Mutating a minibinder against a nucleotidase from Eubacteriales

Target sequence: MRIGIDLDGTIADNLELLVQTMNHYCSKDLCGEEIYQYNLCEVYNIKEEQFIQLMEEKEEEIIIKSPIISFASESIHKLVLEGWEVHIITARSPRYQGATEKWLQEKEIPFTGLHLLDSHNKLEICQQLGVKLMVEDNIHNAYQLNGGGIPIILFDAPHNRHWPWQGIRCKSWQEIYSFVKNHRFCP

Starting binder sequence: RSYSFFFFFFSRDDLFELAKNMVKSNGGPEELAEEIAQELRENSSTYSEIIELFARIAERLARER

Backbone model:
Amino acid sequence: MRIGIDLDGTIADNLELLVQTMNHYCSKDLCGEEIYQYNLCEVYNIKEEQFIQLMEEKEEEIIIKSPIISFASESIHKLVLEGWEVHIITARSPRYQGATEKWLQEKEIPFTGLHLLDSHNKLEICQQLGVKLMVEDNIHNAYQLNGGGIPIILFDAPHNRHWPWQGIRCKSWQEIYSFVKNHRFCP
Amino acid sequence: RSYSFFFFFFSRDDLFELAKNMVKSNGGPEELAEEIAQELRENSSTYSEIIELFARIAERLARER
Repeated sequence: MRIGIDLDGTIADNLELLVQTMNHYCSKDLCGEEIYQYNLCEVYNIKEEQFIQLMEEKEEEIIIKSPIISFASESIHKLVLEGWEVHIITARSPRYQGATEKWLQEKEIPFTGLHLLDSHNKLEICQQLGVKLMVEDNIHNAYQLNGGGIPIILFDAPHNRHWPWQGIRCKSWQEIYSFVKNHRFCP
Repeated sequence: RSYSFFFFFFSRDDLFELAKNMVKSNGGPEELAEEIAQELRENSSTYSEIIELFARIAERLARER
């Protein structure tokens, strides 16, 4: 069986570095729990073009330096041992493939496939791969995939807590693994 | 390109699809999704205003089930 797993905010714990970068650029002092929505331009009161330019300058550094989310490696290894094919499905540009592969190797994340889409549209690839379950922290992607018939675990984060979500929510990789182990995702 | 992989900016056309997907995810009818999307397309809304609207709609849908 195939499981899809988002990378940024789900395996890679980018939030603190992203907040540090934004705080420095915007002369602010927010913490991760104050990031109540995904639109950082509204949170930090900056223009989209400023954010895009900043990310073009900084996002590779964030990619390289991000820590792993607690227990992600151990939990994904257990999924593989139980026969899951793990597909990492990310909005990252293919220009970051080398940095992404190096980071995944360094953090000991096992996977069957790595898919850098350069897009937040993940529905088509999930359907093509026959993904039975997707793990996501981005509520927009969770709505898209759930609306398209892909079972979703929403990985809890400050920016997704205010959006309505009646599906599965997990607060840790231990909870994700426990849920997957105790549920059947077979036709 | 108006996005980063950490973050996604919505055009007004993207709000239609977001509303459809939110309504479907909460078990609502497609007619409601089209109504909400039309309202969002016709009005300027901040992200926070959209979150509040979706929360009210989801609450209504839960009561009707």

All structures and mutational effects described here come from computation, not from experiment.

1. Swapping in N21M is predicted to weaken binding. Asn21, in the binder's first helix, lies against the target's Tyr143 and Gln144. With the longer, nonpolar methionine, the complex cannot be modelled reliably, so the cause is uncertain. The starting design remains the template.

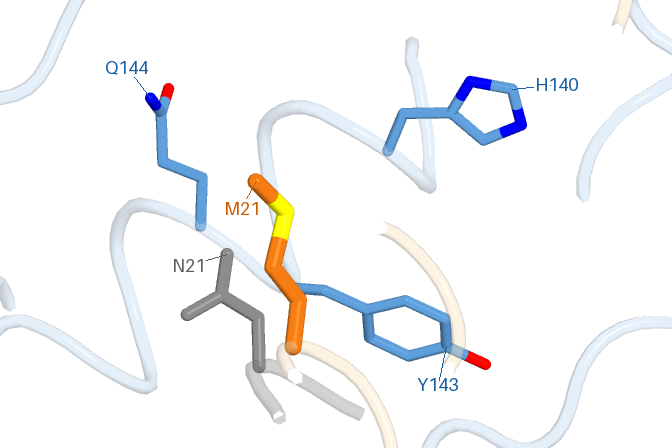
N21M beside target His140, Tyr143 and Gln144, with the old side chain gray, the new one orange and target residues blue. Here and below, any dashes link polar atoms that lie close in one sampled model; only those that persist from model to model count as bonds in the text.

2. The L18M mutant should bind about as avidly as the template. Leu18, also in the first helix, touches target His140, and the flexible methionine reaches Tyr143 and Trp163 as well. Binder Tyr3, however, loses its hydrogen bonds to target Asp118, perhaps offsetting the gain. Leucine stays.

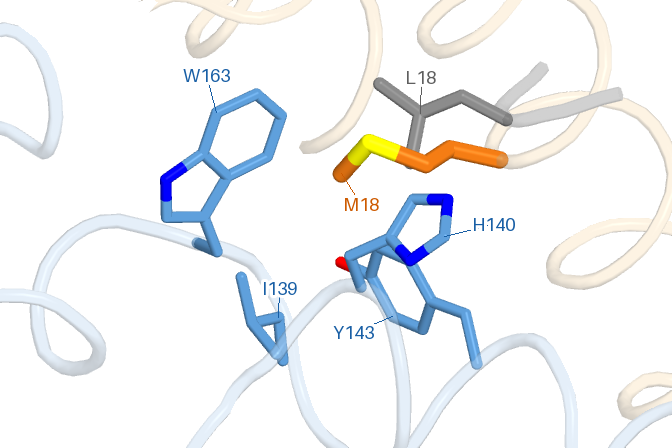
L18M with target Ile139, His140, Tyr143 and Trp163.

3. For S4A with F54I, the computed outcome is a loss of affinity. In the binder's N-terminal loop, Ser4 hydrogen-bonds to target Glu59 and His120 and touches Met55; alanine instead meets Arg92 and bonds to Glu59 through its backbone. In the third helix, Phe54 rests against target Tyr143, Trp163 and Pro164, and the smaller isoleucine misses Tyr143. The missing hydroxyl or the missing ring could be responsible, and neither mutation is kept.

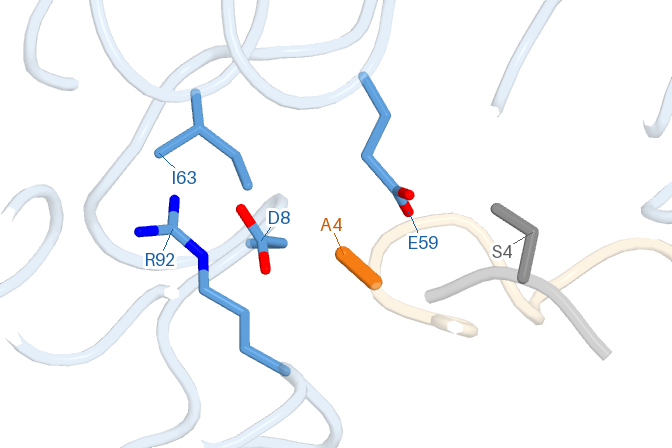
S4A with target Asp8, Glu59, Ile63 and Arg92, the old binder superimposed on the new pose.

4. Modelling F5D with F7K suggests poorer binding. Binder Phe5 nestles among target Asp8, Glu59, Ile63, Ala91, Arg92 and Tyr96, whereas aspartate contacts only Tyr38. Phe7 touches target Tyr38, Asn39 and Phe51, but lysine finds no lasting partner. Trading two hydrophobic rings for charges probably sacrifices buried surface, though their shares cannot be separated. The template is unchanged.

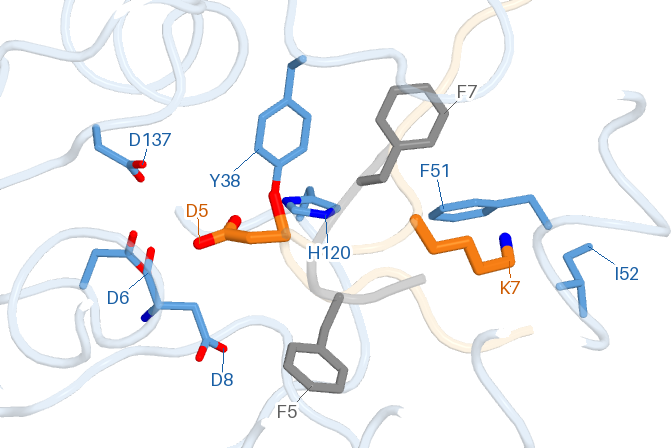
F5D and F7K with target residues including Asp8, Tyr38, Phe51 and Ile52.

5. Introducing A55R is expected to make a stronger binder. Ala55, in the third helix, only grazes target Pro164, and the longer arginine also brushes His162. Elsewhere, binder Phe8 gains contact with target Tyr38 and binder Tyr47 with Glu42, while two other interactions disappear. These modest shifts do not clearly explain the gain. The mutant becomes the template.

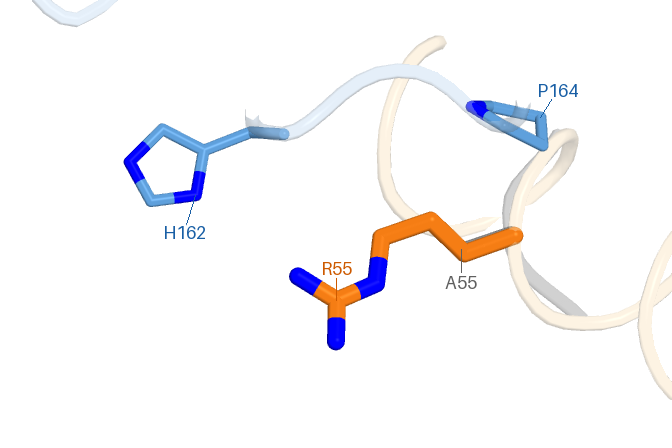
A55R beside target His162 and Pro164.

6. The R12K mutant should bind much as the template does. At this stage, neither side chain at this first-helix position makes a persistent contact with the target, and the positive charge is conserved. Arginine is retained.

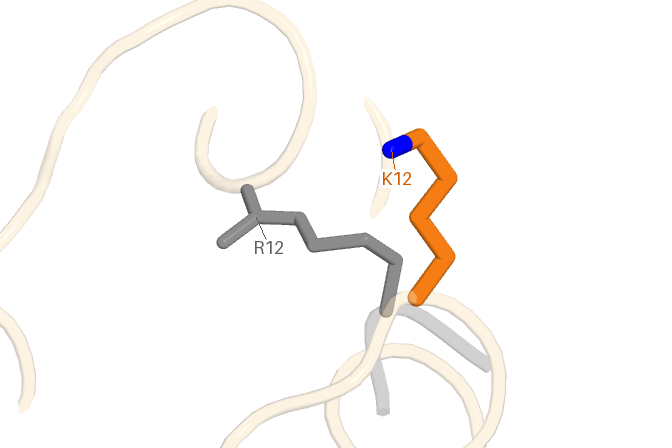
R12K, with no target residue near enough to draw.

7. The predicted result of D14E is essentially no change in binding. The mutation lengthens an acidic side chain in the first helix by one methylene group, but neither version engages the target steadily. Aspartate stays.

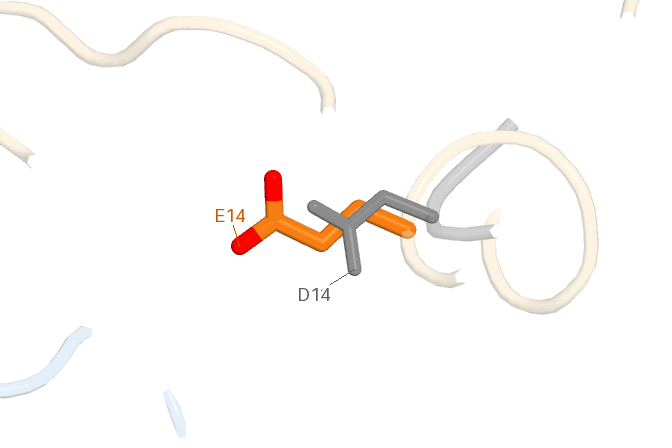
D14E, with no target residue close enough to show.

8. Evaluating R1H suggests unchanged affinity. Neither arginine nor histidine at the binder's N-terminus holds on to the target, which probably explains why size and charge matter little here. The template carries on.

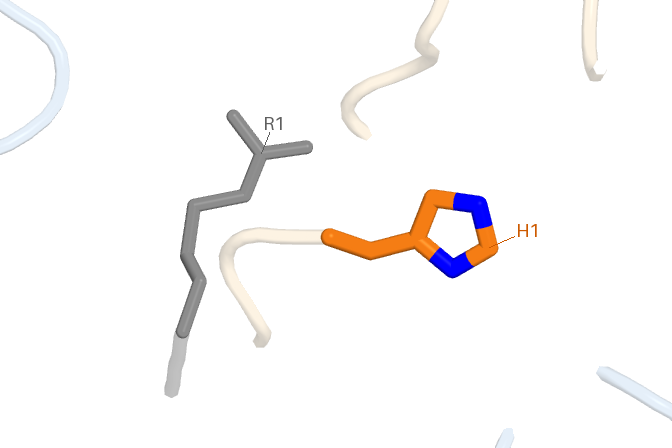
R1H, with the old binder overlaid on the new pose and no target residue near enough to draw.

9. Swapping in M22F is predicted to strengthen binding. Met22, in the first helix, touches only target Tyr143 in the template, while phenylalanine spans Tyr143 and Pro164. A flat, rigid ring plausibly suits these two cyclic side chains better than a flexible chain does. Nearby, binder Ser25 gains contact with target Tyr143 and a backbone hydrogen bond to Asn146, although a few interactions lapse elsewhere. This mutant is the new template.

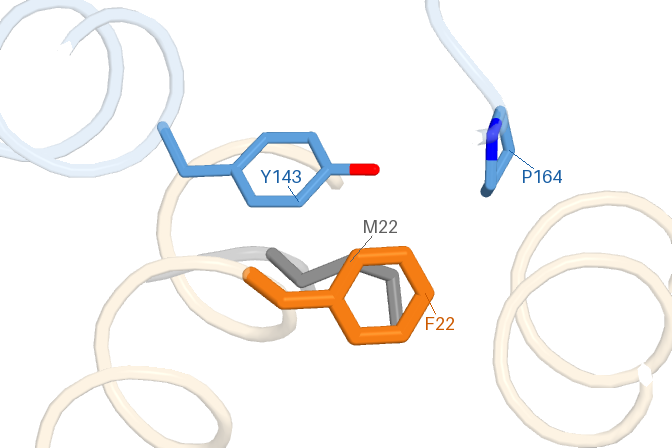
M22F beside target Tyr143 and Pro164.

10. The R55K mutant is expected to match the template in affinity. Lysine rests against target Pro164, which arginine only skims. Both are long and positively charged, so arginine's guanidinium group appears dispensable at this stage. Arg55 nevertheless remains.

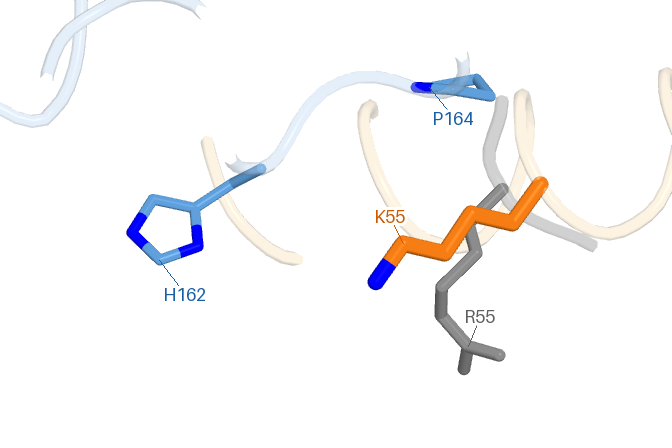
R55K beside target His162 and Pro164.

11. For F7P with N21D, the computed outcome is improved binding. Binder Phe7 by now touches only target Leu18; proline instead meets Asp8, Asp137 and His159, and may stiffen the loop. Asp21 keeps the contacts of Asn21 with target Tyr143 and Gln144 and adds a hydrogen bond to His140, a natural partner for a carboxylate. Binder Tyr3 also regains its bonds to target Asp118. Neither mutation is tested alone, so the credit belongs to the pair, and both enter the template.

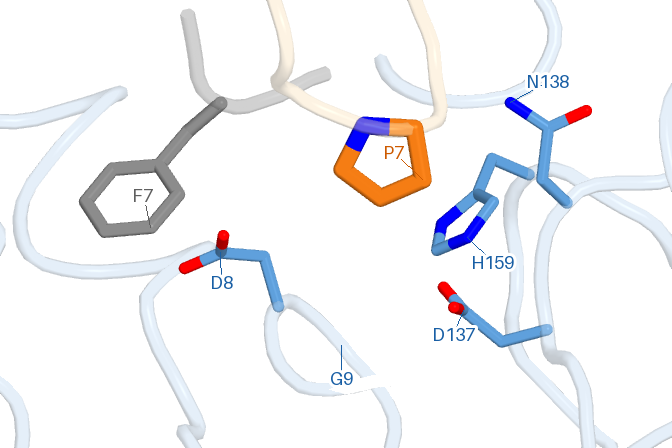
F7P with target Asp8, Gly9, Asp137, Asn138 and His159, the old binder superimposed on the new pose.

12. Modelling Y3N with F5L suggests little change in binding, although the loop's contacts rearrange. Binder Tyr3 hydrogen-bonds to target Ala91, Asp118 and Ser119, whereas asparagine bonds to Glu59 and His120. Leucine keeps the contacts of Phe5 with target Asp8 and Glu59 but exchanges the rest for Leu18 and Ile62. The new interactions seem to compensate for the old. Neither mutation is adopted.

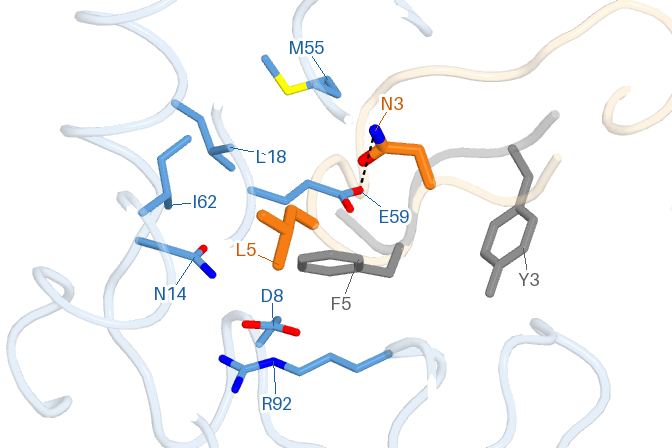
Y3N and F5L with target residues including Asp8, Leu18, Met55, Glu59 and Ile62.

13. Introducing F22S with R55Y is predicted to leave a far weaker binder. In the template, Phe22 covers target Tyr143 and Pro164, while Arg55 now hydrogen-bonds to His162 and leans on Pro164. The mutant yields no dependable binding geometry. Serine is probably too small to replace the ring, and tyrosine may fit poorly in place of a flexible cation, but either could dominate. Both are discarded.

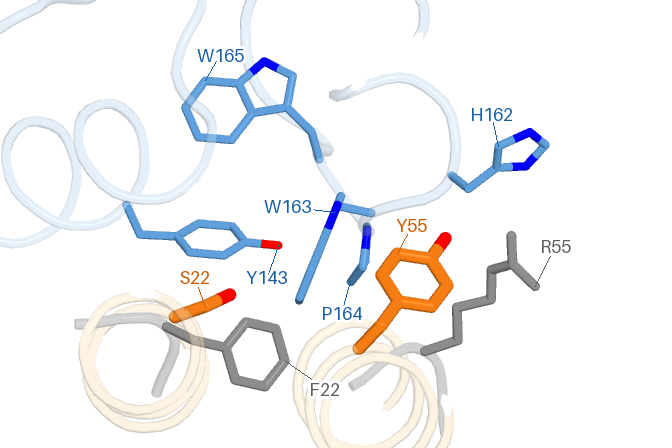
F22S and R55Y with target Tyr143, His162, Trp163, Pro164 and Trp165.

14. The F8I mutant should bind about as well as the template. Binder Phe8, in the loop, sits against target Leu15, Leu18, Leu40 and His159. Isoleucine preserves all these contacts and adds Tyr36, suggesting that this largely nonpolar patch needs hydrophobic bulk but not necessarily a ring. Phenylalanine stays.

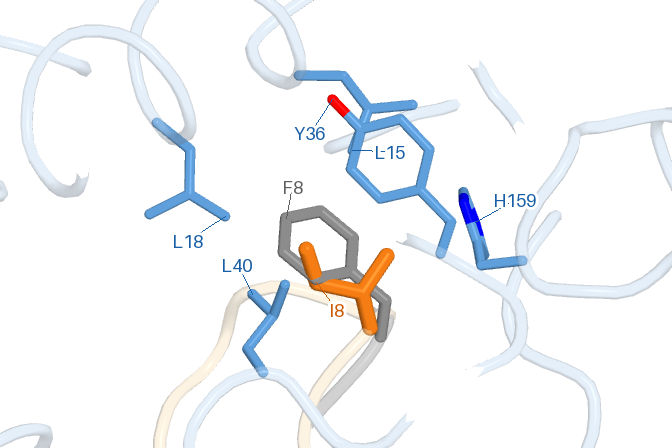
F8I among target Leu15, Leu18, Tyr36, Leu40 and His159.

15. The predicted result of D14E with L18M is no appreciable change in affinity. Asp14 grazes target His140, and glutamate adds only a glancing contact with His120. Binder Leu18 now reaches target His140, Tyr143 and Trp163, so methionine brings no new partner. The pair is not kept.

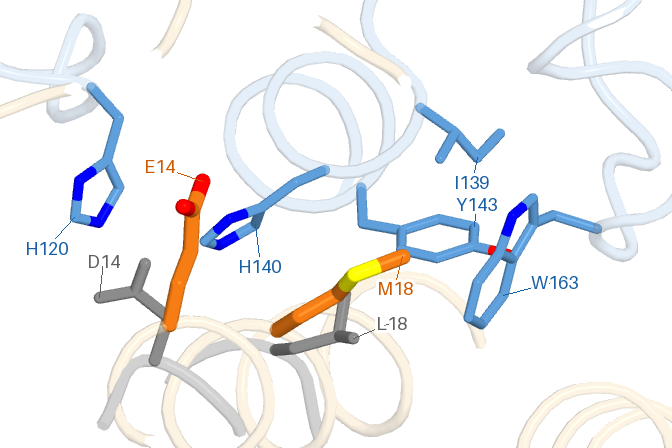
D14E and L18M with target His120, Ile139, His140, Tyr143 and Trp163.

The best design overall is mutant 11, which carries F7P, N21D, M22F and A55R. Its interface is modelled with confidence, and it is predicted to bind far better than the starting design.

Final binder sequence: RSYSFFPFFFSRDDLFELAKDFVKSNGGPEELAEEIAQELRENSSTYSEIIELFRRIAERLARER

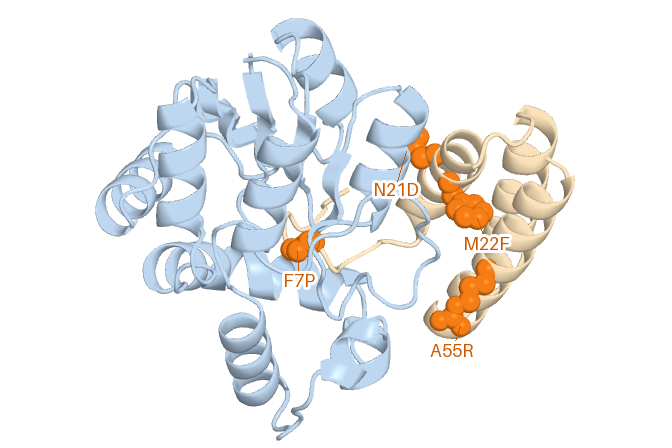
The final complex, with the target pale blue, the binder pale orange and the side chains that differ from the start as orange spheres.

Against this target, the predictions favor a binder that engages two regions. In the first, the N-terminal loop presents hydrophobic side chains at positions 5, 6, 8 and 9 to a surface that includes target Leu15, Leu18, Leu40, Ile52, Ile62 and Ile63. Isoleucine serves at position 8, and leucine at position 5 when accompanied by Asn3. Tyr3 supplies hydrogen bonds around target Asp118, and Pro7 is favored in combination with Asp21.

In the second, the helices cover target His140, Tyr143, Trp163 and Pro164. Here the predictions favor phenylalanine at position 22, leucine or methionine at 18, a short polar residue at 21, and arginine or lysine at 55. Tyr47, Ile50, Ile51 and Phe54 complete the packing around target Trp163. Conservative changes at binder positions 1, 12 and 14 make little difference.

The changes to avoid are methionine at position 21 and three combinations whose members are not tested separately: Asp5 with Lys7, Ala4 with Ile54, and especially Ser22 with Tyr55. Each of these pairs removes a phenylalanine that lies against the target.